Biochemist: The target is a hydrolase from Comamonadaceae, with this sequence: MLNTDRDSPLLFLDLDDVLCLNRPYGGRHLQLTPRPPDLYQRIWSVPAIEALQQVLREARPQVVLTTSWLSFLDLAAARQLFELTGLAQLSQALHPDGEAPQLRGQTRLEAIDAWLRRHAWTGKYAIIDDLLSGTGLRRSRHEKSGRLVLCEVDVGLSQVHVPQLLKALTS

The starting minibinder is: SKLTKEEREKNRAIILIFFYGVLKFIAQEFGSPTQEDIEKIMAEFAKMSSKQQKKMLRDLIKELKKLGGDPEAIRILESLVDMVD

Structural biologist: All the structures and binding effects here are computed predictions, not measurements.

Biochemist: The first mutant is F18E. What does the binder's Phe18 touch, and what happens without it?

Structural biologist: From helix 1, it rests against the target's Pro24, Trp69, Leu73 and Leu81. The substitution is a large predicted loss. The binder docks differently, and Glu18 only grazes target Leu39 and Tyr40. A charge is probably costly to bury in such a greasy patch.

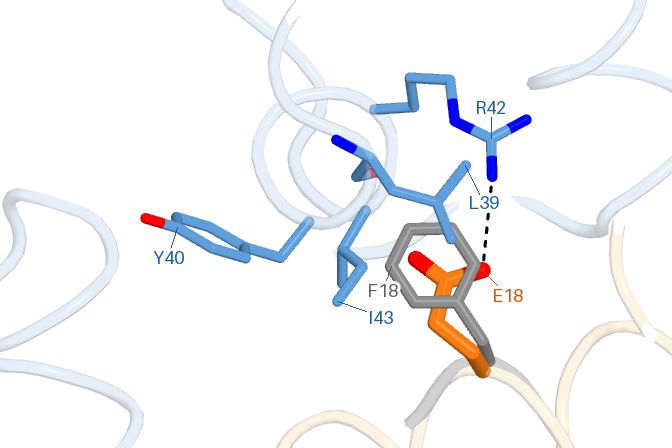
F18E near target Leu39 and Tyr40, with the old binder overlaid on the new pose, the old side chain gray, the new one orange and target residues blue. The close-ups each come from a single predicted structure, whose polar contacts are dashed; the text goes by what most predictions agree on, which may be fewer bonds.

Biochemist: What about I14L, one turn earlier?

Structural biologist: Binder Ile14 contacts the target's Ile43, Leu81 and Thr85. Leucine is expected to reduce affinity sharply. The pose shifts, and Leu14 meets target Leu84 instead. Both side chains are hydrophobic, so isoleucine's branching may be what fits.

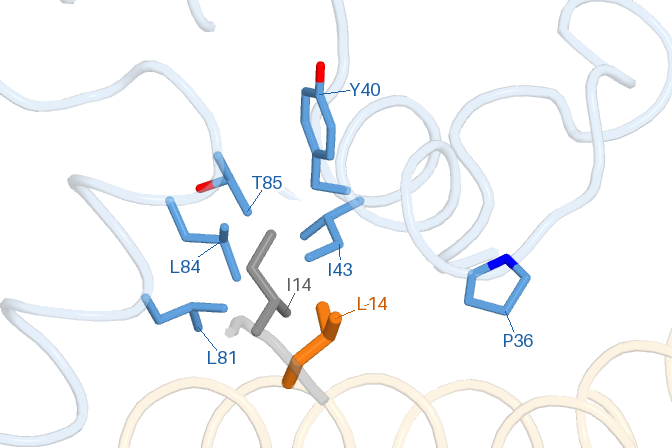
I14L among target Ile43, Leu81, Leu84 and Thr85.

Biochemist: And E72W, on the binder's helix 4?

Structural biologist: The glutamate hydrogen-bonds to target Tyr25 and leans on target Phe72. Tryptophan is predicted to be tolerated, without benefit, so the starting design remains the running best. In a shifted pose, the ring reaches target Ser68, Trp69 and Phe72, while binder Phe18 leaves target Pro24. These changes may cancel out.

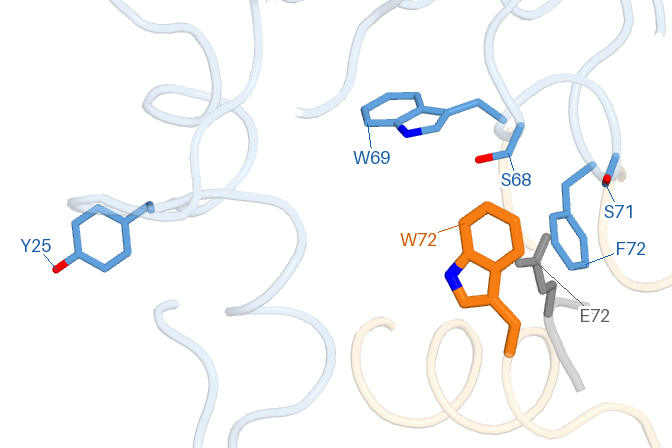
E72W with target Tyr25, Ser68, Trp69 and Phe72.

Biochemist: How does A13Y fare?

Structural biologist: Ala13, on helix 1, sits against target Leu84. The substitution is computed to be unfavorable. Tyrosine only brushes that leucine, and although binder Glu7 gains contact with target Gln41, binder Phe18 loses target Pro24. A small side chain may simply nest better here.

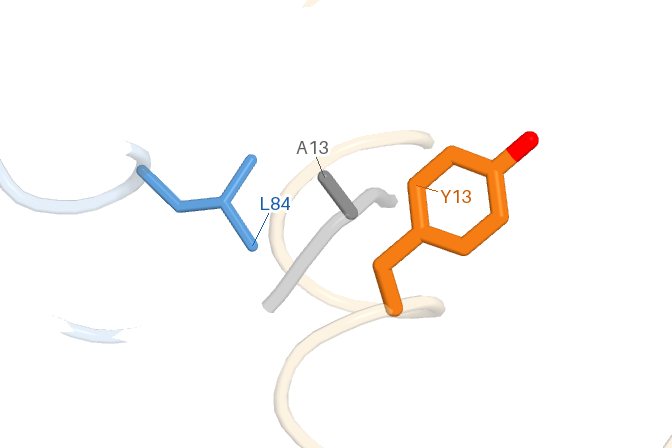
A13Y beside target Leu84.

Biochemist: What if D70F, E72I and S79Y come together?

Structural biologist: Asp70, in a binder loop, grazes target Phe72. Binder Glu72 engages target Tyr25 and Phe72, and Ser79, on helix 4, hydrogen-bonds to the backbone of target Pro24. The mutant is a predicted loss. Its Phe70 finds no stable partner, Ile72 keeps only target Phe72, and Tyr79 skims target Asn22. The shifted pose gives binder Arg75 a salt bridge to target Asp16, but binder Ile14 and Phe18 lose some packing. That and the missing hydrogen bonds may be the cause, though no single substitution can be blamed.

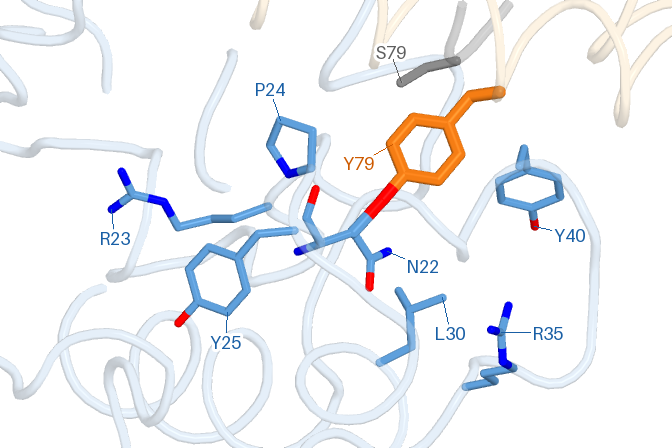
S79Y near target Asn22, Pro24 and Tyr25.

Biochemist: And S79D alone?

Structural biologist: This replaces the same serine, which both touches and hydrogen-bonds to target Pro24. Aspartate is expected to enhance affinity, and the mutant becomes the running best. Asp79 forms a salt bridge with target Arg35 and a hydrogen bond with target Tyr40, so a carboxylate seems well matched here. Binder Phe18 trades target Pro24 for Tyr40, while binder Glu7 and Asn11 gain hydrogen bonds to target Gln41 and Pro37, respectively.

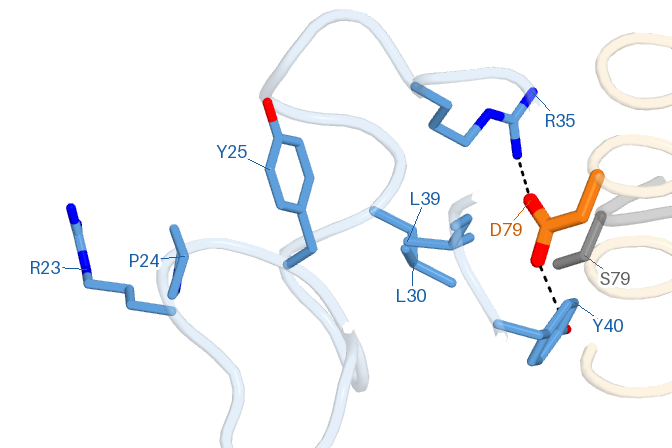
S79D with target Pro24, Arg35 and Tyr40.

Biochemist: With Asp79 carried forward, what does R75N do?

Structural biologist: Arg75, on helix 4, makes only glancing contact with target Arg28. The change is computed to be neutral and is not kept. Asparagine has no lasting target contact, which suggests the arginine contributes little in this setting.

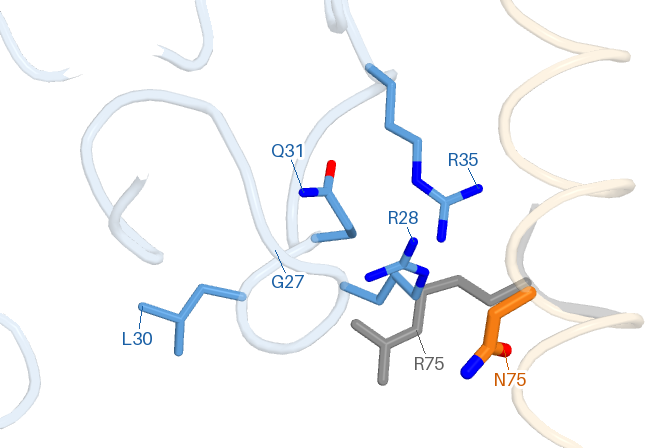
R75N near target Arg28, Leu30 and Arg35.

Biochemist: What about F18P?

Structural biologist: Binder Phe18 now lies against target Tyr40, Leu73 and Leu81. Proline is predicted to be severely damaging. It holds no stable contact, and the binder adopts another pose. Losing the ring probably empties the hydrophobic patch, and proline, lacking a backbone amide hydrogen, may also distort helix 1.

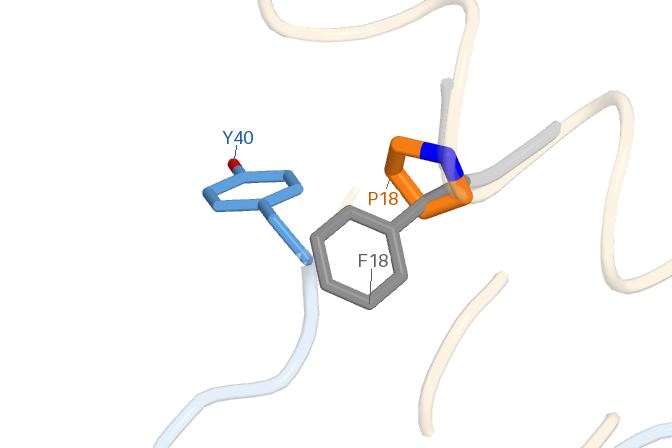
F18P and target Tyr40, with the old binder overlaid on the new pose.

Biochemist: How do K10F, F18L and I76V do together?

Structural biologist: On helix 1, Lys10 brushes target Gln41 and Leu84, and Phe18 occupies its patch; on helix 4, Ile76 meets target Phe72. The combination is computed to be unfavorable. In a different pose, Phe10 settles against target Tyr40, Leu81, Leu84 and Thr85, but Leu18 and Val76 have no consistent partners. The new ring may not make up for the two smaller side chains, although their effects cannot be separated.

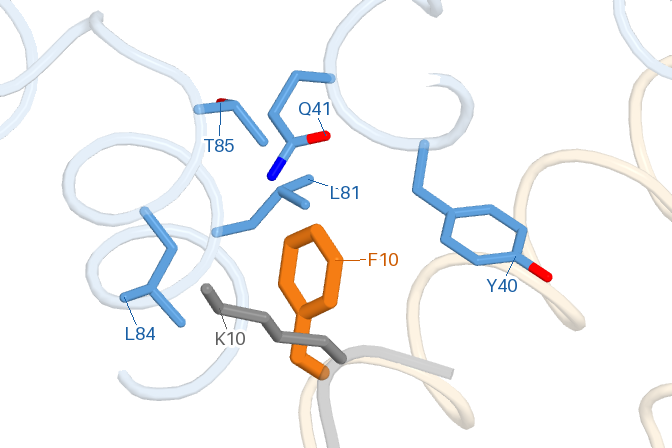
K10F with target Tyr40, Leu81, Leu84 and Thr85, the old binder superimposed on the new pose.

Biochemist: And N11R?

Structural biologist: Asn11, on helix 1, hydrogen-bonds to the backbone of target Pro37. Arginine brings a large predicted loss. It merely skims target Tyr40, and the shifted binder loses both Phe18's contact with that tyrosine and Asp79's salt bridge. Arginine is probably too long to reproduce the close backbone contact.

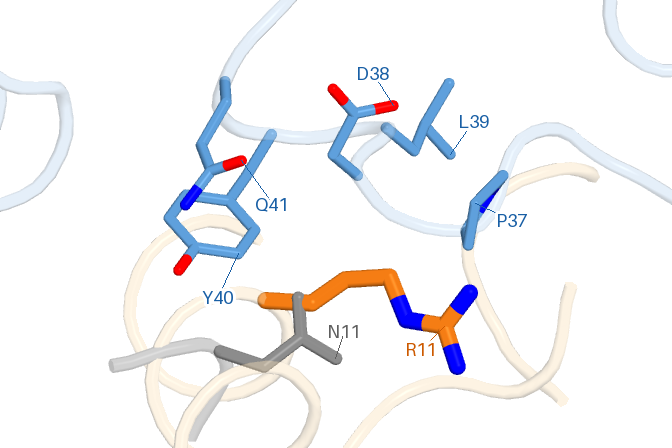
N11R near target Pro37, Tyr40 and Gln41.

Biochemist: What happens with M83E?

Structural biologist: Met83, on helix 4, rests on target Pro37 and Tyr40. Glutamate is expected to reduce affinity. It forms a salt bridge with target Arg35, but the pose shifts, binder Leu3 and Glu7 lose contacts, and binder Asp70 approaches the like-charged target Asp16. The new interactions apparently do not repay those costs and the lost methionine packing.

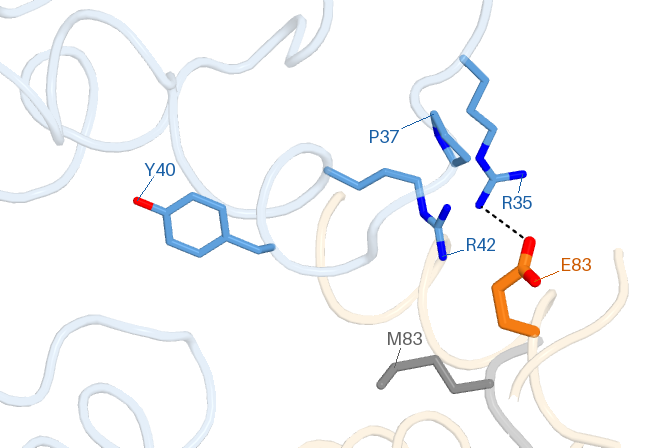
M83E with target Arg35, Pro37 and Tyr40.

Biochemist: What about N11L, E78K and M83Q in one mutant?

Structural biologist: Binder Asn11 bonds to target Pro37, Met83 touches that proline and target Tyr40, and Glu78, on helix 4, has no regular target partner. This is predicted to be highly damaging. No reliable docking emerges, so there are no new contacts to explain it. Disturbing two residues around target Pro37 is one possible cause.

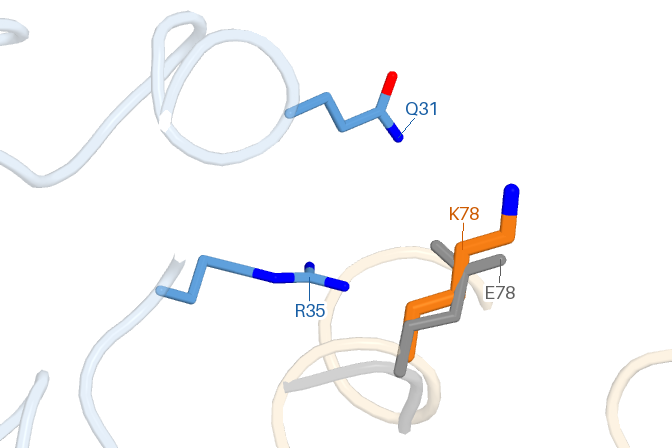
E78K near target Gln31 and Arg35, with the mutant overlaid on the earlier design's pose.

Biochemist: How does F18W fare?

Structural biologist: The phenylalanine contacts target Tyr40, Leu73 and Leu81. Tryptophan is a predicted gain and joins Asp79 in the running best. It keeps those partners and adds target Trp69 and Phe72. The larger ring probably fills the patch more completely, consistent with the losses for mutants carrying glutamate, proline or leucine here.

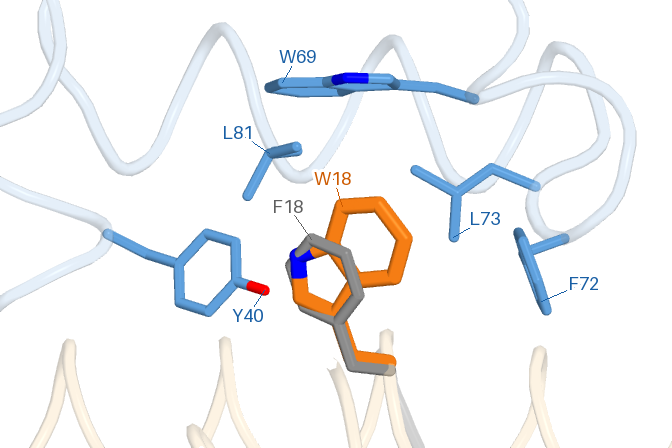
F18W among target Tyr40, Trp69, Phe72, Leu73 and Leu81.

Biochemist: And E72D?

Structural biologist: In the running best, binder Glu72 touches just target Phe72. Shortening it is expected to leave affinity about the same, so glutamate stays. Aspartate makes the same contact, and with tryptophan also tolerated earlier, the position seems fairly permissive.

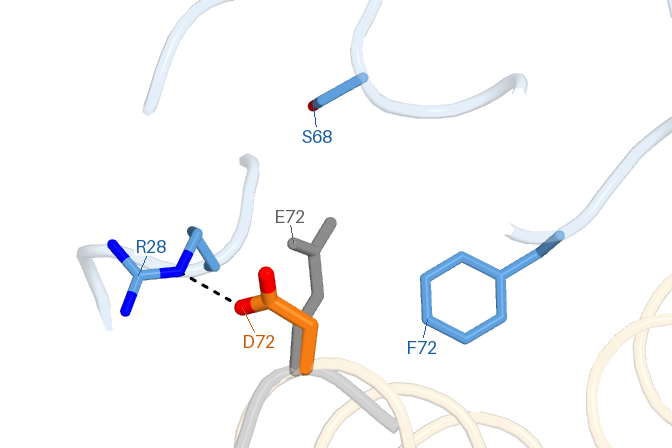
E72D with target Arg28, Ser68 and Phe72.

Biochemist: What does F25H do?

Structural biologist: Phe25, on helix 1, lies against target Ser71 and Phe72. Histidine is computed to be neutral and is not adopted. It stays on Phe72 and hydrogen-bonds to Ser71's backbone, perhaps offsetting its less hydrophobic ring.

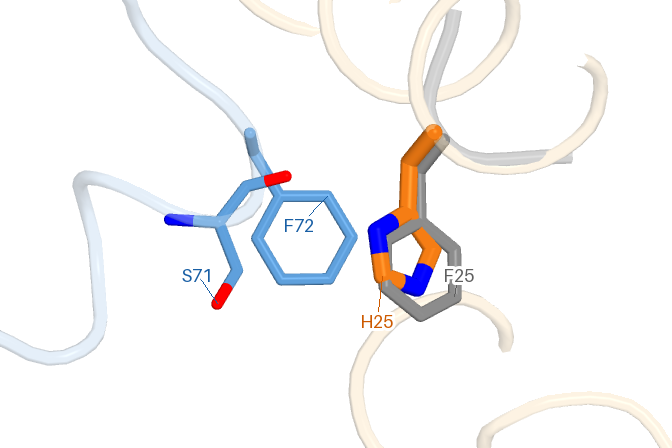
F25H beside target Ser71 and Phe72.

Biochemist: What about R75N, E78Q and D82A, all on helix 4?

Structural biologist: Binder Arg75 grazes target Gly27, Arg28 and Arg35. Binder Glu78 also brushes Arg35, and Asp82 forms a salt bridge with it. The combination is predicted to be advantageous and becomes the running best. Asn75 contacts target Leu30 and makes a backbone hydrogen bond with Arg35, Gln78 hydrogen-bonds to that arginine, and Ala82 rests against it. Target Tyr40 now hydrogen-bonds to binder Trp18 instead of Asp79. Neutral side chains may fit better around an arginine already paired with Asp79. R75N alone makes no difference in an earlier design, so the credit belongs to the set.

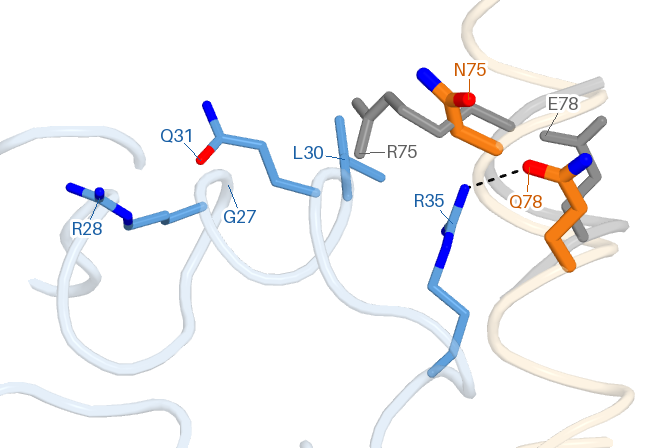
R75N and E78Q with target Arg28, Leu30 and Arg35.

Biochemist: And F25P?

Structural biologist: Binder Phe25 still meets target Ser71 and Phe72. Proline is computed to be strongly unfavorable and is dropped. There is no trustworthy pose to interpret, but unlike histidine, proline offers no flat ring and probably disrupts helix 1.

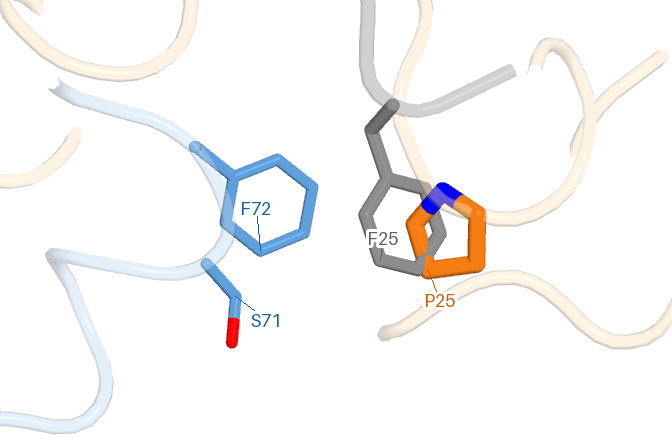
F25P near target Ser71 and Phe72, with the mutant overlaid on the earlier design's pose.

Biochemist: Which design is best overall?

Structural biologist: The one carrying F18W, R75N, E78Q, S79D and D82A, a large predicted gain over the start, with a confidently modelled interface. Its sequence is: SKLTKEEREKNRAIILIWFYGVLKFIAQEFGSPTQEDIEKIMAEFAKMSSKQQKKMLRDLIKELKKLGGDPEAINILQDLVAMVD

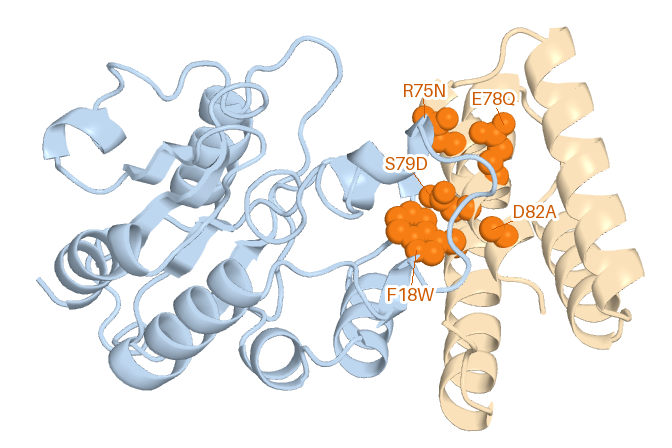
The final complex, with the target pale blue, the binder pale orange and side chains that differ from the start as orange spheres.

Biochemist: So what does this target want from a binder?

Structural biologist: The predictions favor a hydrophobic face on helix 1, centered on a large aromatic at position 18. Tryptophan does best among those tried, spanning target Tyr40, Trp69, Phe72, Leu73 and Leu81. Nearby, they favor isoleucine at binder position 14, a small residue at 13, and asparagine at 11 for the backbone of target Pro37. Binder Val22, Ile76 and a flat ring at 25 gather around target Phe72.

On helix 4, they favor aspartate at 79 to pair with target Arg35, neutral Asn75, Gln78 and Ala82 as a group around that arginine, and methionine at 83 against target Tyr40. Binder position 72 is more forgiving.

They argue against proline at 18 or 25, glutamate at 18 or 83, bulky replacements at 11 or 13, and even leucine at 14. An added salt bridge or aromatic contact is no assurance of a predicted gain when it comes at the expense of existing packing.